Side-chain changes in a minibinder against a bacterial phosphoesterase

Target, a bacterial phosphoesterase: MLVGIIADSHDHVPMIQRACEVFNRRAVAMVFHAGDYIAPFSLNPLNQLLTCEYRGVFGNNDGEQRGLQKTANNRLCASPAAFTVGEWQVLVAHDLPAPVEAAADTSYRLIIFGHTHRPEVKRVGDTLLVNPGECGGWLFGRSTVAIADLSTLTAEIIDL

Starting binder: SRRERIEREFEEREREFRELGAEDLAKAVREQKGQVLELLDEYTDLDVKFIFKSFYDLYRHKQQ

All structures and effects on binding described here were predicted by computation, and none was measured.

1. The change K62->R, in helix 3 of the binder, left predicted affinity about the same. Lysine had made no consistent contact with the target, and arginine only grazed target L139, apparently too lightly to matter. The starting sequence remained the working design.

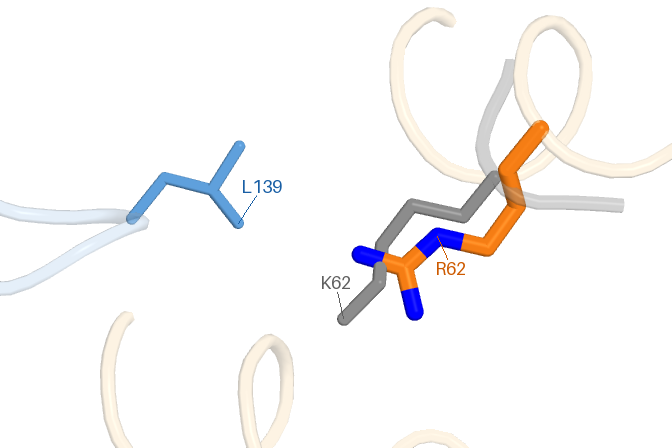
K62->R beside target L139, with the old side chain in gray, the new one in orange and target residues in blue. These views use one predicted model apiece and draw its polar contacts as dashes; the text counts only contacts that most of the models share.

2. Together, E31->N and D47->K sharply decreased predicted affinity. Binder E31 had rested against target W138, and binder D47 against target A39, near the like charge of target E64. The altered binder could not be placed reliably, so there were no new contacts to interpret, and neither change could be blamed alone.

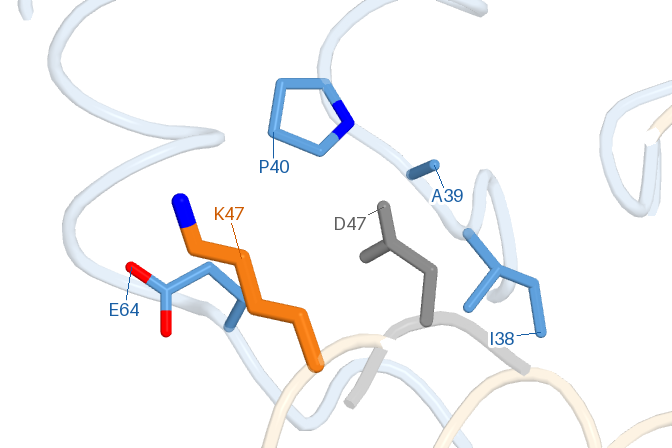
D47->K with target I38, A39, P40 and E64.

3. With L40->D and F50->Y, predicted affinity increased, and both changes entered the working design. Binder position 40, in a loop, had no regular target partner before or after. The ring at position 50 kept target G63 and traded target N61 for E64, while binder Q32 gained a hydrogen bond to the backbone of target D11. Tyrosine may suit this polar loop better than phenylalanine, but the two changes were not tested separately.

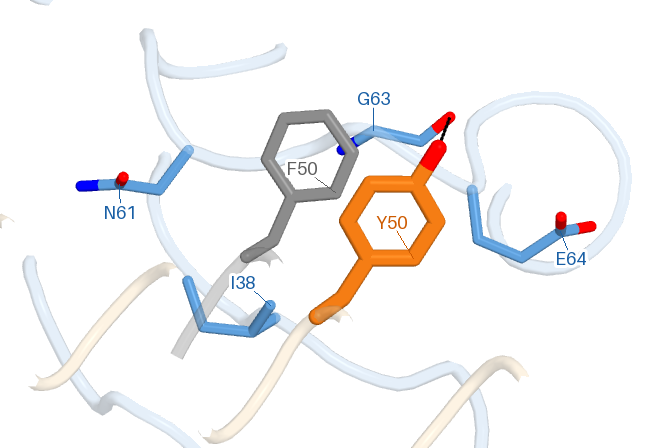
F50->Y with target I38, N61, G63 and E64.

4. L58->I was predicted to destabilize the complex greatly. Both side chains lay against target H10, W138 and L139, and binder K62 even gained a hydrogen bond to the target backbone, so the contacts did not explain the loss. Isoleucine branches next to the backbone and may have fitted helix 3 less well.

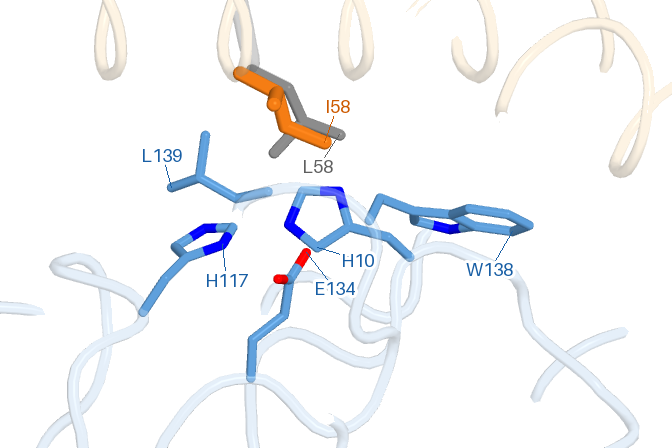
L58->I with target H10, H117, E134, W138 and L139.

5. Combining E31->P with L58->I caused a large decrease in predicted affinity. Proline still met target W138, but position 58 lost target H10 and W138, kept L139 and picked up H117. Proline lacks a backbone amide hydrogen and could have strained helix 2, although L58->I had been very costly without it.

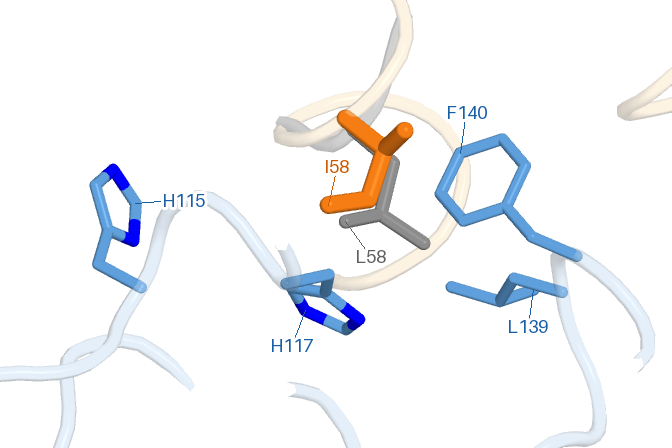
L58->I near target H115, H117, L139 and F140, with the old binder overlaid on the new pose.

6. Predicted affinity decreased steeply with Q32->R. Glutamine had reached from helix 2 to contact target D11 and W138 and to hydrogen-bond with the D11 backbone. With arginine, no dependable bound arrangement emerged. The longer, charged side chain may have been unable to make that bond in the same space.

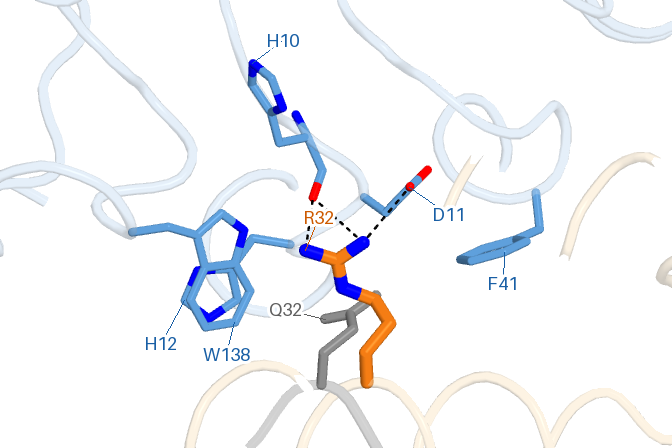
Q32->R with target H10, D11, H12, F41 and W138.

7. A28->Q, in helix 2, was predicted to destabilize the complex severely. Glutamine touched target W138 as alanine had, but binder F55 lost that tryptophan and binder Y43 lost target F41, among other shifts. The extra bulk probably disturbed how the binder sat against W138.

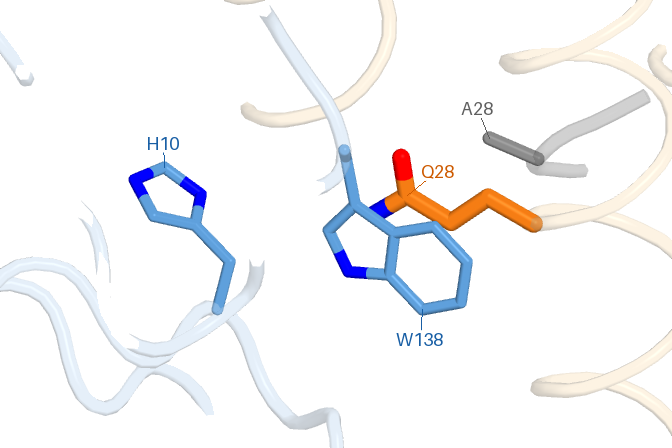
A28->Q with target H10 and W138.

8. Y50->T decreased predicted affinity. Tyrosine had covered target G63 and E64, whereas threonine reached only E64, and binder Q32 lost its bond to the target D11 backbone. Glycine leaves the backbone exposed, and a broad ring can plausibly cover such a surface better than a short, branched side chain.

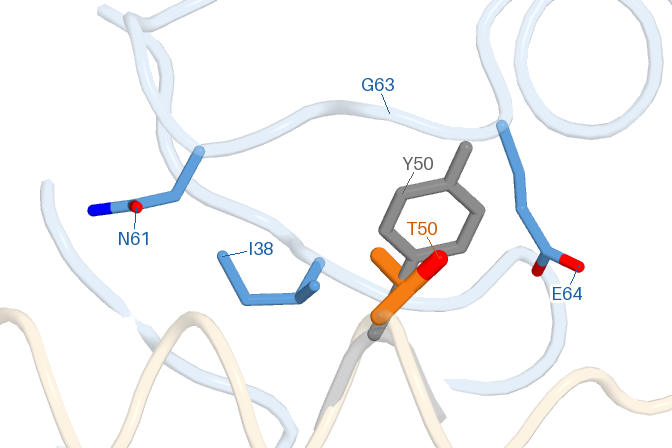
Y50->T with target I38, N61, G63 and E64.

9. A decrease in predicted affinity followed I51->V in helix 3. Isoleucine had spanned target D11 and F41, but valine, one carbon smaller, kept only F41. Binder Y43 also lost target F41, while binder V36 gained it. Valine seemed to fill this site less completely.

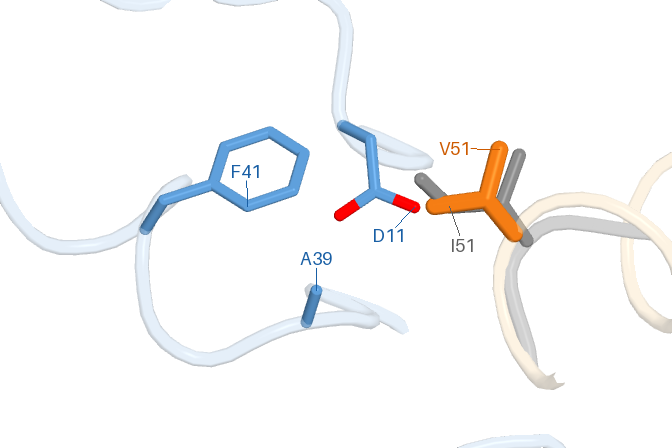
I51->V with target D11, A39 and F41.

10. H61->R, near the end of helix 3, was predicted to stabilize the complex and joined the working design. Arginine preserved the packing and backbone hydrogen bond with target H115 but gave up target L139. Binder K62 gained a bond to the L139 backbone, and binder D57 no longer lay close to the like charge of target D36. These neighboring effects may have supplied the benefit.

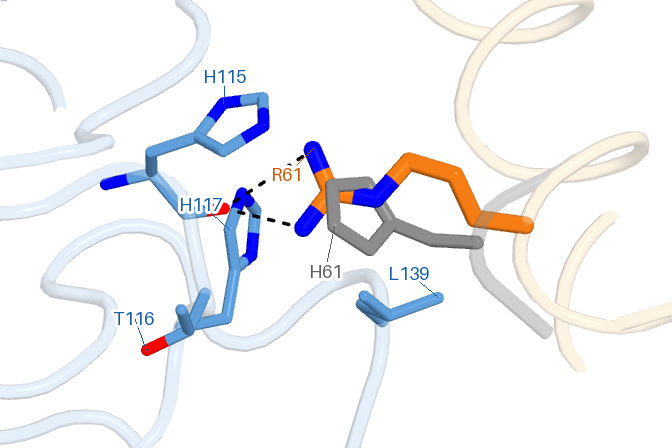
H61->R with target H115, T116, H117 and L139.

11. K62->R, now made beside binder R61, greatly decreased predicted affinity. Lysine had contacted target L139 and hydrogen-bonded to its backbone. Arginine bonded to the backbone of target W138 instead, and binder R61 lost its packing against target H115. A change that was neutral in design 1 had probably become costly because lysine now had interactions to lose.

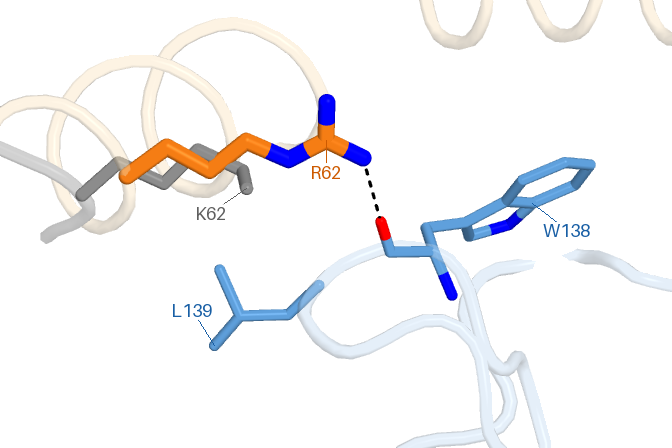
K62->R with target W138 and L139.

12. With A28->K, predicted affinity decreased sharply. Lysine kept the contact with target W138 and added a hydrogen bond to the backbone of target G137, but binder R61 no longer packed against target H115. Taken with design 7, this suggested that position 28 had little room for a long side chain, even one offering an extra bond.

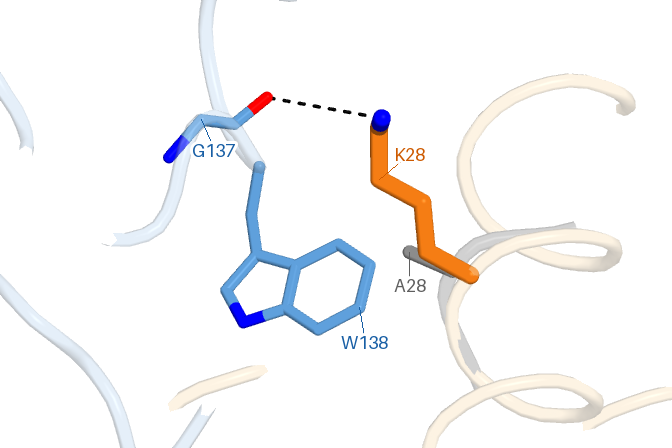
A28->K with target G137 and W138.

13. L46->H was predicted to destabilize the complex. Leucine, early in helix 3, had leaned on target E64, which histidine only brushed. Packing was also lost between binder Y43 and target F41 and between binder R61 and target H115. An aliphatic side chain may have matched the carbon stem of the glutamate better than a rigid, polar ring.

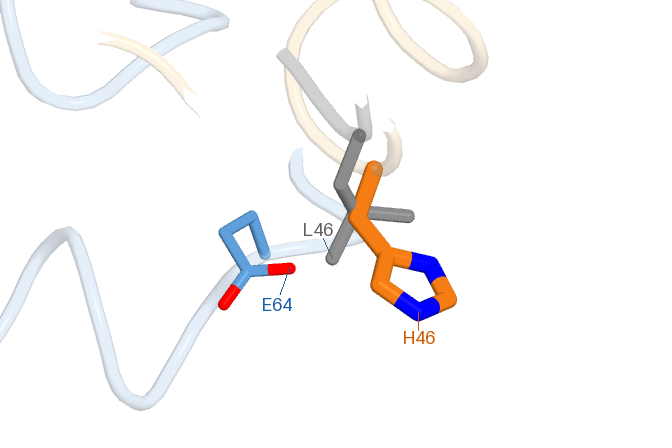
L46->H with target E64.

14. The pair Y50->H and D57->N produced a large decrease in predicted affinity. Histidine retained target G63 and E64, and asparagine kept the hydrogen bond to target N61 while losing the packing there. Along helix 3, binder L46, D47 and I51 lost target E64, A39 and D11, respectively, although binder V36 and Y43 gained contacts. The helix may have settled less favorably, but the effect could not be assigned to either change.

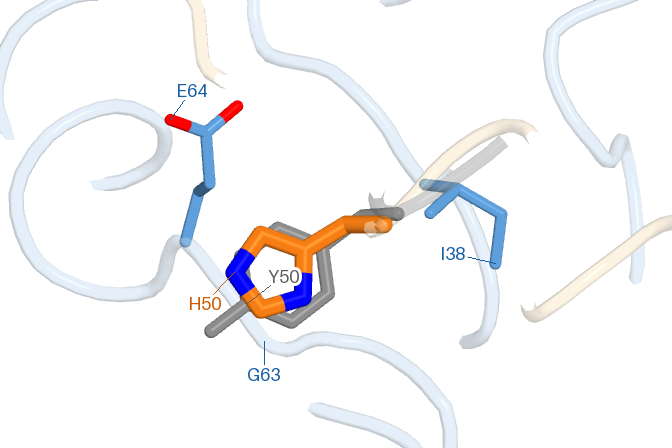
Y50->H with target I38, G63 and E64.

15. I51->Y was predicted to destabilize the complex strongly. Tyrosine kept target D11 but lost F41, and binder D57, L58 and R61 lost packing against target N61, H10 and H115, respectively. The ring was probably too bulky for a site that valine had seemed to underfill.

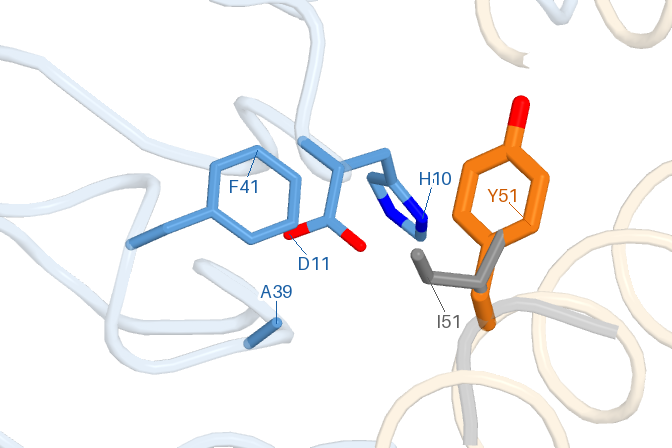
I51->Y with target H10, D11, A39 and F41.

16. D47->S increased predicted affinity and was carried into the working design. Aspartate had sat against target A39, whereas serine only skimmed target A39, P40 and E64. Binder L25, Q35 and L39 gained target W138, F41 and P40, respectively, while some contacts lapsed, including that of binder E31 with W138. A small, neutral residue may have let the binder settle more easily near acidic E64.

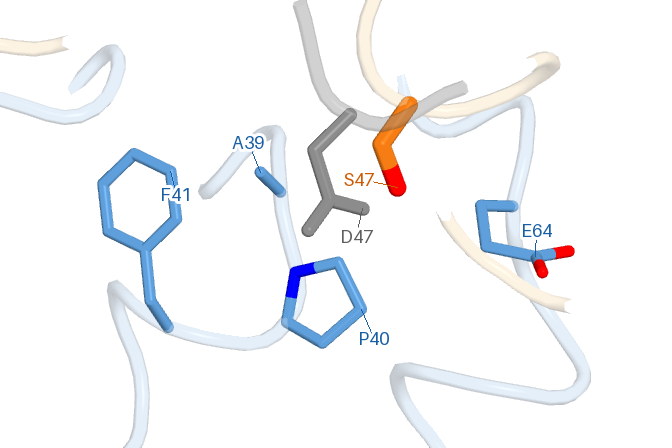
D47->S with target A39, P40, F41 and E64.

Design 16 was the best overall. It carried L40->D, D47->S, F50->Y and H61->R, its interface was modelled with confidence, and its predicted affinity was far above that of the starting binder.

Final binder: SRRERIEREFEEREREFRELGAEDLAKAVREQKGQVLELDDEYTDLSVKYIFKSFYDLYRRKQQ

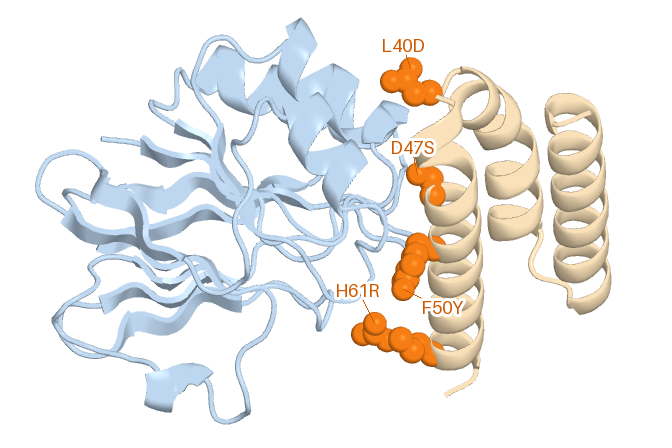
The final complex, with the target in pale blue, the binder in pale orange and side chains that differ from the start as orange spheres.

The predictions favored closely fitted nonpolar side chains at two patches. In the final model, binder L25, A28, F55 and L58 gathered around target W138, while binder Q35, L39 and I51 covered the target loop from A39 to F41. Among the residues tried, alanine was preferred at position 28, leucine at 58 and isoleucine at 51. Over target G63 and its neighbors, the preferred binder residues were leucine at 46 and a large aromatic ring at 50, with binder Y43 extending the interface toward target K70.

Among polar residues, the predictions favored binder Q32 and R61, bonded to the backbones of target D11 and H115, along with lysine at 62 beside target L139 and a small, neutral side chain at 47. Binder D40 formed a salt bridge with target K70 in the final model, though its contribution was never isolated. The predictions argued against long side chains at 28, arginine at 32, histidine at 46, threonine at 50, a smaller or much larger residue at 51, isoleucine at 58, and arginine at 62 once R61 was present.